The surface that this binder covers is formed largely by strands and loops of the target, an RlpA-like double-psi beta-barrel domain-containing protein from Steinernema. It mixes exposed backbone with prolines, aromatic rings and charged side chains. The binder is a 92-residue minibinder. Nothing here was measured: all structures and all effects on binding are a model's predictions.

Target: MFTFLCGVHIEQEQDGDFTYYNDAGFGACGDPIDAATEDLVAVSYEWFSTDEFPNPNNDPVCKNVCVTVSYGGKSITVPVKDKCPSCNKHHLDLSQSAFQQLADLDVGHVYGAKFTFVYCYKNV

Starting binder, the first reference: QLSVEDAPAVLVLPNGKQIPLSDKDLKKLEKYGIDLTIPGRINVIDPEDNSNWELEVIKGKQNEGSTKERFEQYKKRMEAVKKFVKEYKKAQ

Predicted complex (target, then binder):
Amino acid sequence: MFTFLCGVHIEQEQDGDFTYYNDAGFGACGDPIDAATEDLVAVSYEWFSTDEFPNPNNDPVCKNVCVTVSYGGKSITVPVKDKCPSCNKHHLDLSQSAFQQLADLDVGHVYGAKFTFVYCYKNV
Amino acid sequence: QLSVEDAPAVLVLPNGKQIPLSDKDLKKLEKYGIDLTIPGRINVIDPEDNSNWELEVIKGKQNEGSTKERFEQYKKRMEAVKKFVKEYKKAQ
């Protein structure tokens, strides 16, 4: 059973591109993260509902929401933990550890990927 | 587009708008203790209206150190960004 998540179309595949980052700090979703070593994603600010949730910690896009990213015959699923203010809605900024599973870090910016918002686990 | 991608740092307003920072603003950030050679996203919540302000340092070299050391650096950067945002708001 698939449902709309506030502003996000769960299970609807998107065309996309991705980069990586490796910060340690507090992500926009409010959790401490280390993007160098933890699998996670920063999604475009366009997926956040800033008018309803001025503090992004409370945004539904941060709650049990993951992104499945497919590229080059590989697929990974990582939790949304952060917001990318410089990304358009088709651009994902993956943690370094997540990026490495899909492409060589030397590539830097990968085009021609697909991604889908999903619940991280079935018991929402 | 190009101005955001080329800027060493960008201030993200609560409404999501991105302001590429001038050389003058970059010097203020450095004065407050921000190392512009370490990329990252620094989120601060304004307690008065619960809004999110963010500094994104785009251009720079790999952030080094253990996870613990990097968290301590982040906390220092948070305090510096809070000061910068406060002054930025007064100038508007």
């Amino acid at each position: 059973m698939f449902t709309f998540l506030c502003g996000v179309h769960i299970e609807q595949e998107q065309d996309g591109d991705f980069t990586y980052y490796n910060d340690a700090g507090f992500g926009a979703c409010g959790d401490p993260i280390d993007a160098a070593t933890e699998d996670l994603v920063a999604v475009s600010y366009e997926w956040f509902s800033t008018d309803e949730f001025p503090n992004p910690n409370n945004d539904p896009v941060c709650k049990n929401v993951c992104v499945t990213v497919s590229y080059g015959g590989k697929s990974i699923t990582v939790p949304v933990k952060d917001k990318c203010p410089s990304c358009n809605k088709h651009h994902l900024d993956l943690s370094q550890s997540a990026f490495q599973q899909l492409a060589d870090l030397d590539v830097g910016h990968v085009y021609g990927a697909k991604f889908t918002f999903v619940y991280c686990y079935k018991n929402v | 587009q190009l101005s955001v991608e080329d800027a060493p740092a960008v201030l993200v307003l609560p409404n999501g708008k991105q302001i590429p920072l001038s050389d003058k603003d970059l010097k203020k950030l450095e004065k407050y203790g921000i190392d512009l050679t370490i990329p990252g996203r620094i989120n601060v919540i304004d307690p008065e209206d619960n809004s999110n302000w963010e500094l994104e340092v785009i251009k720079g070299k790999q952030n080094e150190g253990s996870t613990k050391e990097r968290f301590e650096q982040y906390k220092k950067r948070m305090e510096a960004v809070k000061k910068f945002v406060k002054e930025y708001k007064k100038a508007q």

## Position 16 to asparagine

The first mutant has asparagine in place of Gly16, a second-strand binder residue that only grazes the target's Tyr45. Predicted affinity increases greatly, and this becomes the reference. The asparagine rests against Tyr45 and hydrogen-bonds to the target's Thr50 and Lys83, apparently using polar partners that glycine cannot reach.

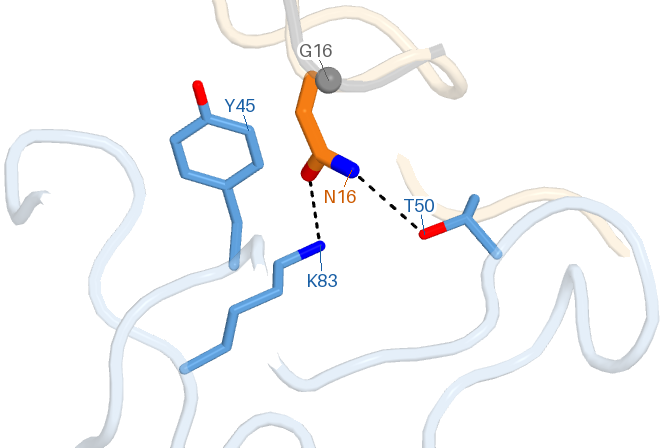
Asparagine in place of Gly16 beside Tyr45, Thr50 and Lys83, with the old residue gray, the new orange and the target blue. Here and below, any dashes link polar atoms that lie close in one sampled model; a bond that most other predictions lack is treated as absent in the text.

## Position 62 to histidine

Histidine goes in place of Gln62, a binder loop residue that touches and hydrogen-bonds to the target's Asn22. Computed binding is essentially unchanged, and the reference stands. Histidine finds no lasting contact, so the original bond probably contributes little.

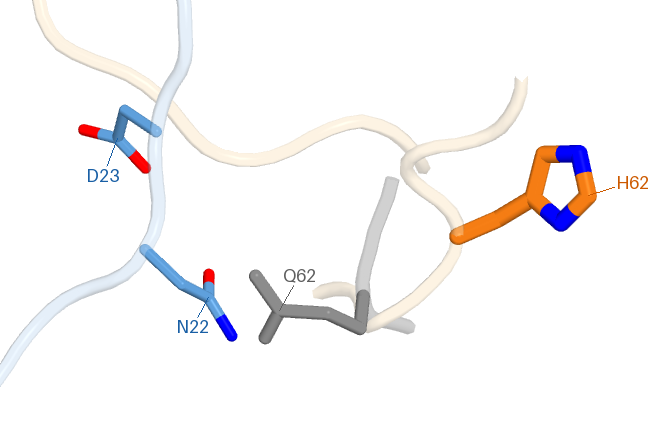
Histidine in place of Gln62, with the target's Asn22 and Asp23.

## Position 54 to glutamine

This mutant carries glutamine in place of Glu54, which lies in the binder's fourth strand against the target's Pro85. The modelled interaction gets stronger, and the mutation is kept. Glutamine retains that contact, leans on the target's Lys83 and hydrogen-bonds to its backbone. The binder's Asn43 also gains a bond to the target's Asp82, while its Arg41 and Glu56 settle against Pro85. An amide can donate a hydrogen bond where a carboxylate cannot, and removing charge near Asp82 may help too.

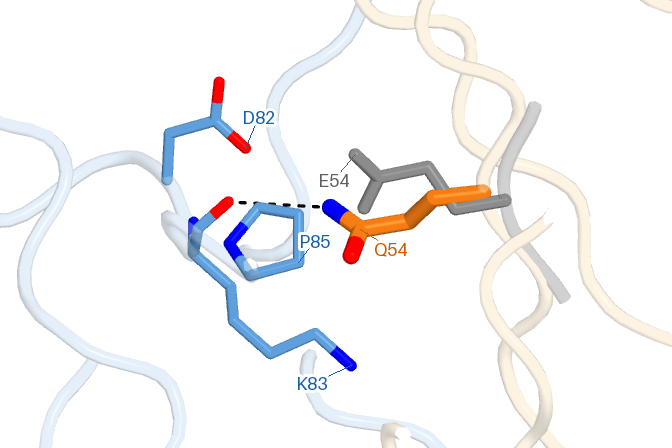
Glutamine in place of Glu54, with the target's Asp82, Lys83 and Pro85.

## Position 67 to aspartate

In the binder's second helix, aspartate is put in place of Thr67, which contacts and hydrogen-bonds to the target's Asp34. The predicted effect is negative, so threonine stays. The bond is gone and the new carboxylate sits near Asp34, where like charges presumably repel.

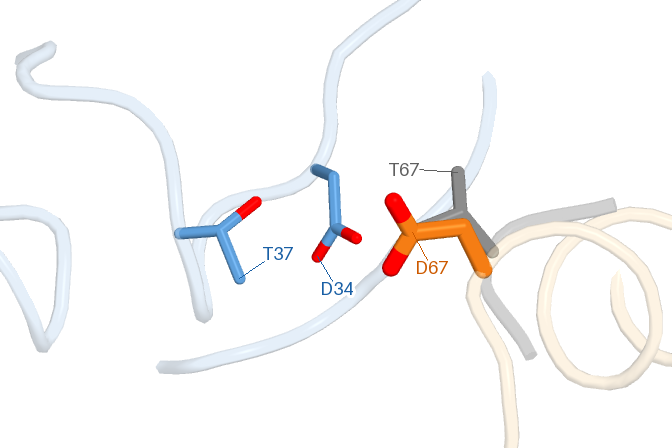
Aspartate in place of Thr67, with the target's Asp34 and Thr37.

## Position 43 to aspartate

Next is aspartate in place of Asn43, a third-strand binder residue that touches the target's Ala28 and hydrogen-bonds to Asp82 and the Phe26 backbone. Computed binding goes down sharply, and the mutant is dropped. Aspartate still touches Ala28 but loses the bonds and brings negative charge close to Asp82. The binder's Arg41 loses its salt bridge to Asp82, and its Gln54 and Glu56 lose contacts too. Replacing a donor with a repelling charge seems to unsettle the surrounding network.

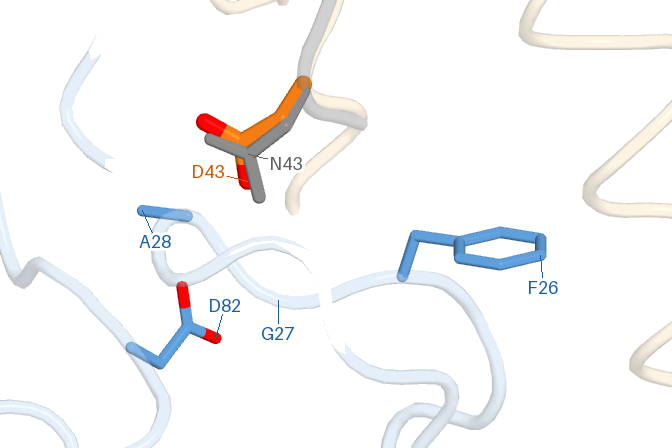
Aspartate in place of Asn43, with the target's Phe26, Gly27, Ala28 and Asp82.

## Position 16 to aspartate

Here the binder has aspartate in place of Asn16, which rests on the target's Tyr45 and hydrogen-bonds to Lys83. The change is expected to reduce affinity greatly and is not retained. Yet aspartate touches Tyr45, bonds to the target's Thr50 and forms a salt bridge with Lys83. The cost may lie elsewhere, since the binder's Arg41 and Asn43 both lose hold of the target's Asp82. Stripping water from a charged group could also offset the new ion pair.

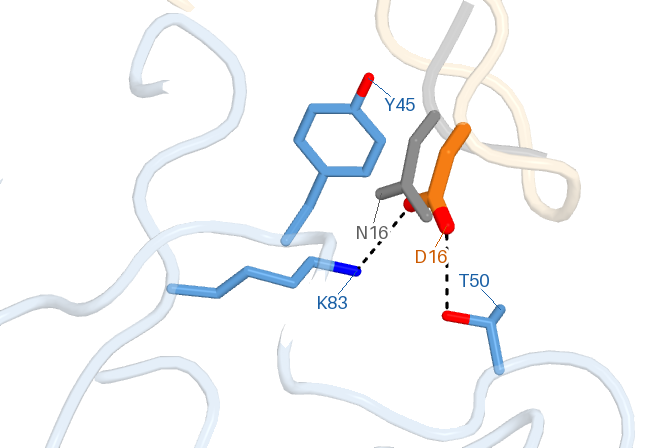
Aspartate in place of Asn16, with the target's Tyr45, Thr50 and Lys83.

## Position 52 to leucine

The fourth strand receives leucine in place of Asn52, which touches the target's Pro56, hydrogen-bonds to Lys83 and pairs backbone to backbone with Pro54. Predicted affinity increases, giving a new reference. Leucine preserves the backbone bond and the Pro56 contact but gives up the bond to Lys83. A nonpolar side chain plausibly suits the proline ring well enough to outweigh that loss.

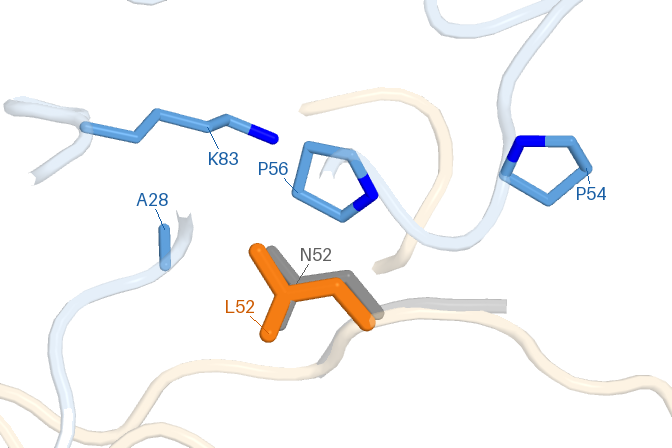
Leucine in place of Asn52, with the target's Ala28, Pro54, Pro56 and Lys83.

## Positions 43 and 74

This mutant combines glutamine in place of Asn43 with alanine in place of Tyr74. The asparagine engages the target's Phe26, Ala28 and Asp82; the tyrosine, in the second helix, covers the target's Ala24 to Phe26 and bonds to the Phe26 backbone. The modelled interaction gets weaker, and neither mutation is kept. Glutamine reproduces the asparagine's contacts, whereas alanine barely reaches Ala24 and Gly25. Losing the ring is the likelier cause, although neither change is tested alone.

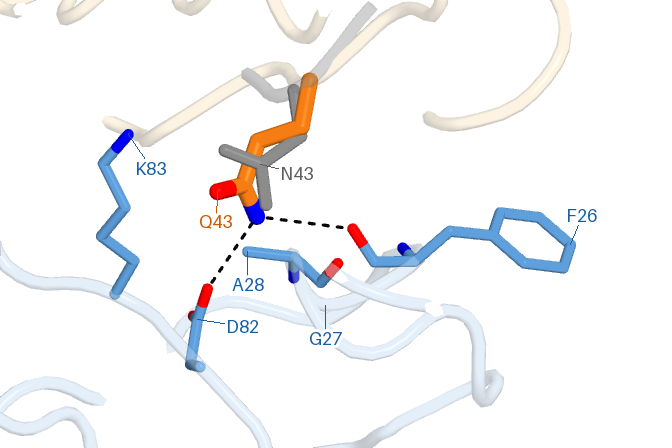
Glutamine in place of Asn43, with the target's Phe26, Gly27, Ala28, Asp82 and Lys83.

## Position 79 to lysine

Lysine is tried in place of Glu79, a residue of the binder's second helix with no persistent target contact. The predicted effect is neutral, leaving the reference as it is. Lysine makes no steady contact either, which probably explains why reversing the charge matters so little.

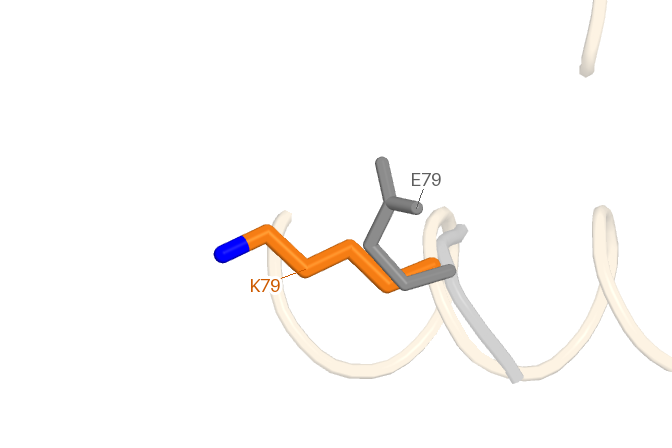
Lysine in place of Glu79, with no target residue near enough to draw.

## Position 51 to lysine

The binder's fourth strand takes lysine in place of Ser51, which skims the target's Pro54 and Asn55. Computed binding holds level, and serine remains. Lysine lies against Pro54, but the binder's Asn50 loses some of its grip on Asn55, so gains and losses may cancel.

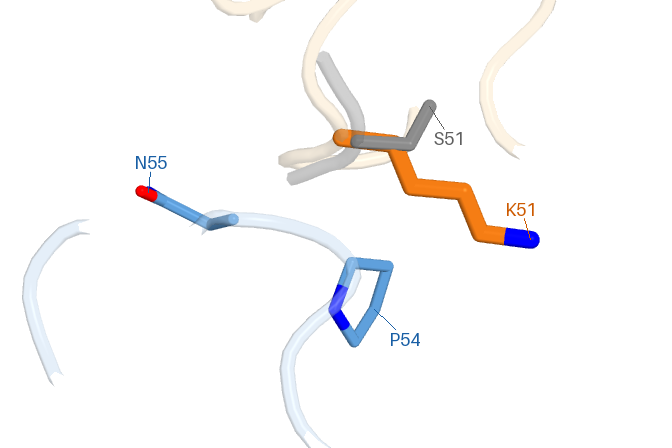
Lysine in place of Ser51, with the target's Pro54 and Asn55.

## Position 12 to leucine

In the first strand, leucine stands in place of Val12, which touches the target's Pro85. Predicted affinity hardly moves, and the mutation is set aside. Leucine additionally reaches the target's Tyr45 and Lys83, and the binder's Asn16 and Gln18 gain bonds to Tyr45, but Asn16 loses its bond to the target's Thr50. The extra bulk appears to rearrange this patch without improving it.

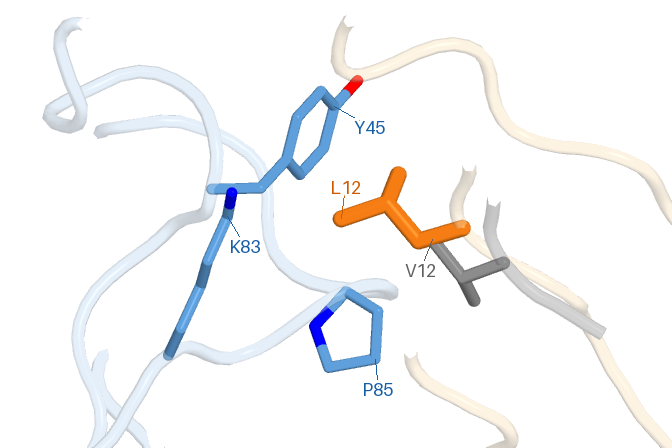
Leucine in place of Val12, with the target's Tyr45, Lys83 and Pro85.

## Positions 51 and 74

Glycine in place of Ser51 comes together with arginine in place of Tyr74. The serine lightly touches the target's Pro54 and Asn55, while the tyrosine covers Ala24 to Phe26 and bonds to the Phe26 backbone. The modelled interaction is about as strong as before, and the reference is retained. Glycine remains marginal; arginine lies along Gly25 and Phe26 without the bond. Elsewhere, the binder's Arg77 gains a salt bridge to the target's Asp23, while its Asn50 and Thr67 lose hydrogen bonds. A long side chain may partly substitute for the ring, though these shifts blur the comparison.

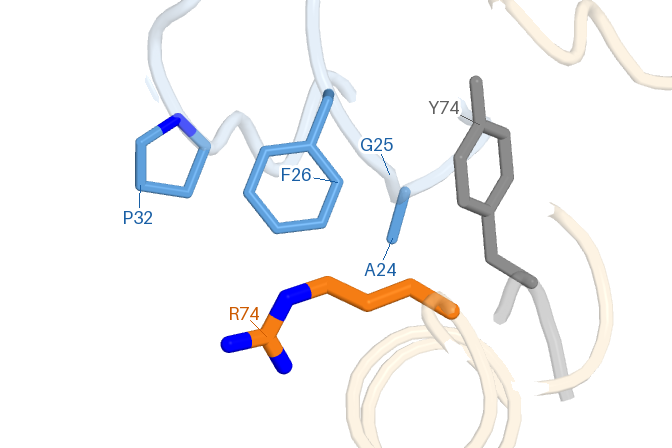
Arginine in place of Tyr74, with the target's Ala24, Gly25, Phe26 and Pro32.

## Position 50 to aspartate

This mutant has aspartate in place of Asn50, a fourth-strand binder residue that touches the target's Asn55 and bonds to it through both backbone and side chain. No real change in affinity is predicted, so asparagine stays. Aspartate keeps these contacts, probably because the neutral partner can donate a hydrogen bond to either residue.

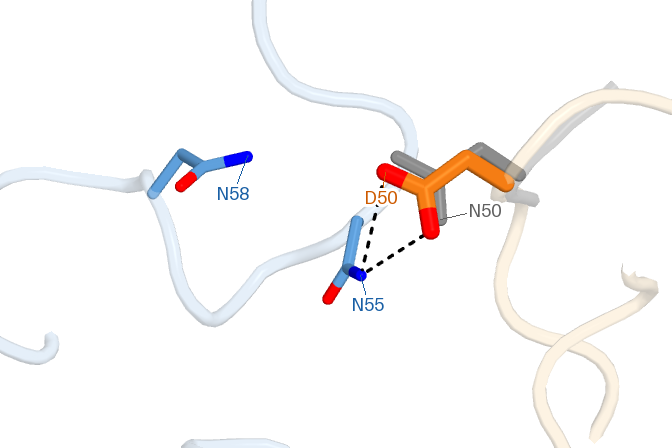
Aspartate in place of Asn50, with the target's Asn55 and Asn58.

## Positions 50 and 62

Methionine in place of Asn50 is paired with aspartate in place of Gln62; the original residues hydrogen-bond to the target's Asn55 and Asn22, respectively. Computed binding stays about the same, and the pair is not adopted. Both newcomers merely brush the target, and the binder's Ile45 slips off Asn55. These polar contacts seem dispensable.

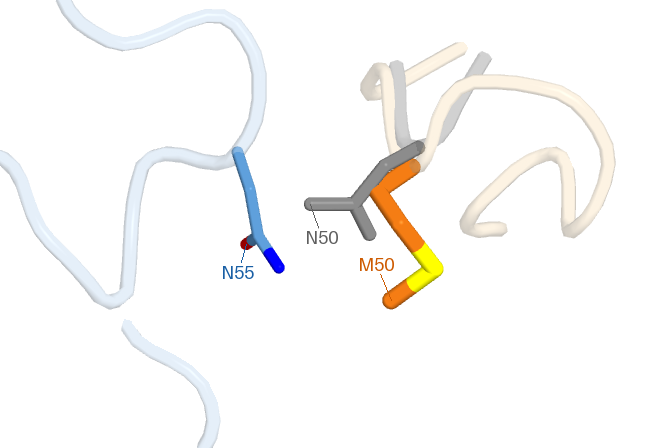
Methionine in place of Asn50, with the target's Asn55.

## Position 16 to isoleucine

Isoleucine goes in place of Asn16, the binder residue touching the target's Tyr45 and bonded to Thr50 and Lys83. Predicted affinity decreases steeply, and asparagine is retained. Isoleucine keeps the Tyr45 contact but cannot make side-chain hydrogen bonds. Taken with glycine and aspartate, this suggests that the site prefers a side chain that is polar yet uncharged.

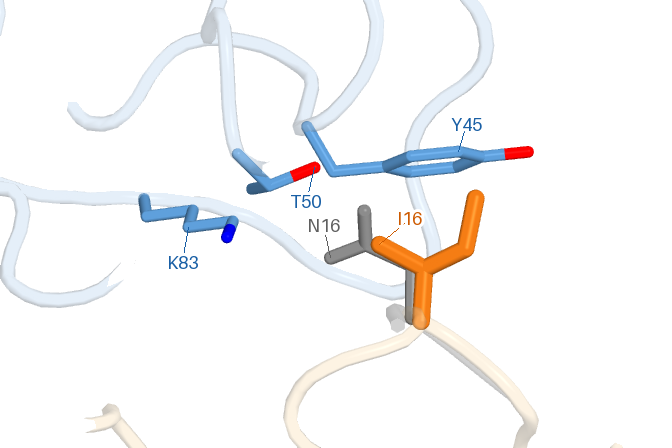
Isoleucine in place of Asn16, with the target's Tyr45, Thr50 and Lys83.

## Positions 34 and 39

The binder's loops receive alanine in place of Ile34, which has no stable target contact, and lysine in place of Pro39, which grazes the target's Asp23. The predicted effect is positive, and both mutations enter the reference. Alanine remains out of contact and lysine only brushes Asp23, so the contacts explain neither the gain nor which mutation supplies it.

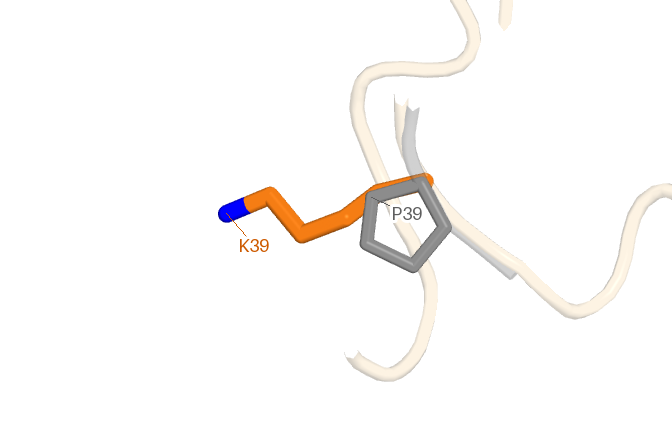
Lysine in place of Pro39, with no target residue near enough to draw.

## Position 18 to leucine

The second strand takes leucine in place of Gln18, which hydrogen-bonds to the backbone of the target's Pro85. The predicted effect is negligible, and glutamine stays. Leucine scarcely touches Pro85, while the binder's Leu52 gains contact with the target's Lys83. The lost bond is apparently minor or compensated.

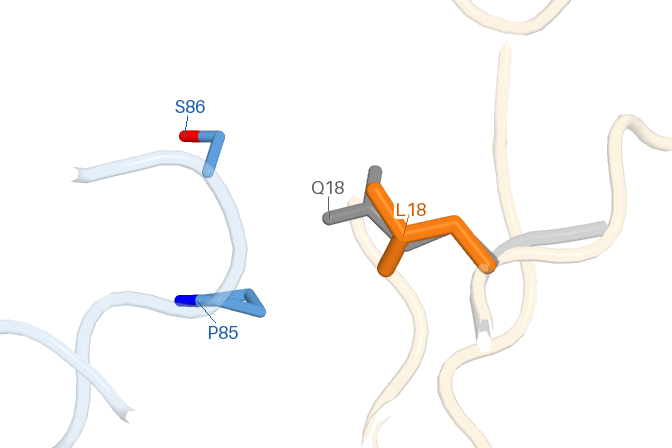
Leucine in place of Gln18, with the target's Pro85 and Ser86.

## The resulting design

The best design carries Asn16, Ala34, Lys39, Leu52 and Gln54. Its interface is modelled with confidence, and its predicted affinity is far above that of the starting binder.

Final binder: QLSVEDAPAVLVLPNNKQIPLSDKDLKKLEKYGADLTIKGRINVIDPEDNSLWQLEVIKGKQNEGSTKERFEQYKKRMEAVKKFVKEYKKAQ

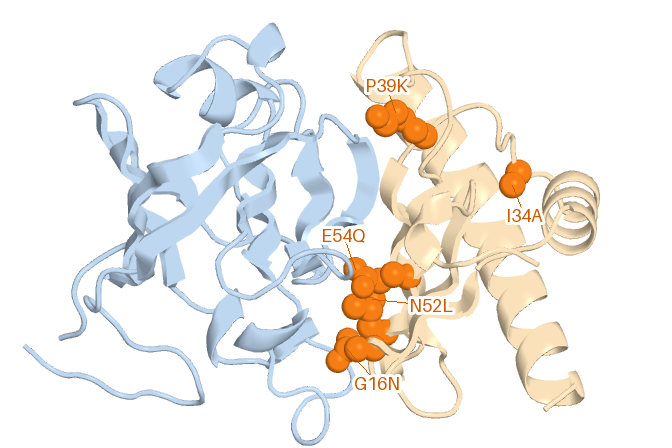
The final complex, with the target pale blue, the binder pale orange and the side chains that differ from the start as orange spheres.

## What this target wants

The predictions favor neutral amides around the target's Asp82 and Lys83: asparagine at binder position 16, reaching Tyr45, Thr50 and Lys83; asparagine at 43, bridging Asp82 and the Phe26 backbone; and glutamine at 54, bonding to the Lys83 backbone. They also favor leucine at 52 against the target's Pro56, threonine at 67 beside its Asp34, and probably a large side chain at 74 over its Gly25 and Phe26. Alanine at 34 and lysine at 39 are supported only as a pair.

The binder's Arg41 pairs with the target's Asp82 and Asp93, its Arg70 pairs with Asp34, and its Phe71 covers Ala24, Gly25 and Pro32, though none is tested by mutation. Binder positions 12, 18, 50, 51, 62 and 79 tolerate the changes tried.

The predictions argue against acidic side chains at binder positions 16, 43, 54 and 67, even where a salt bridge forms, and against a purely hydrophobic one at 16.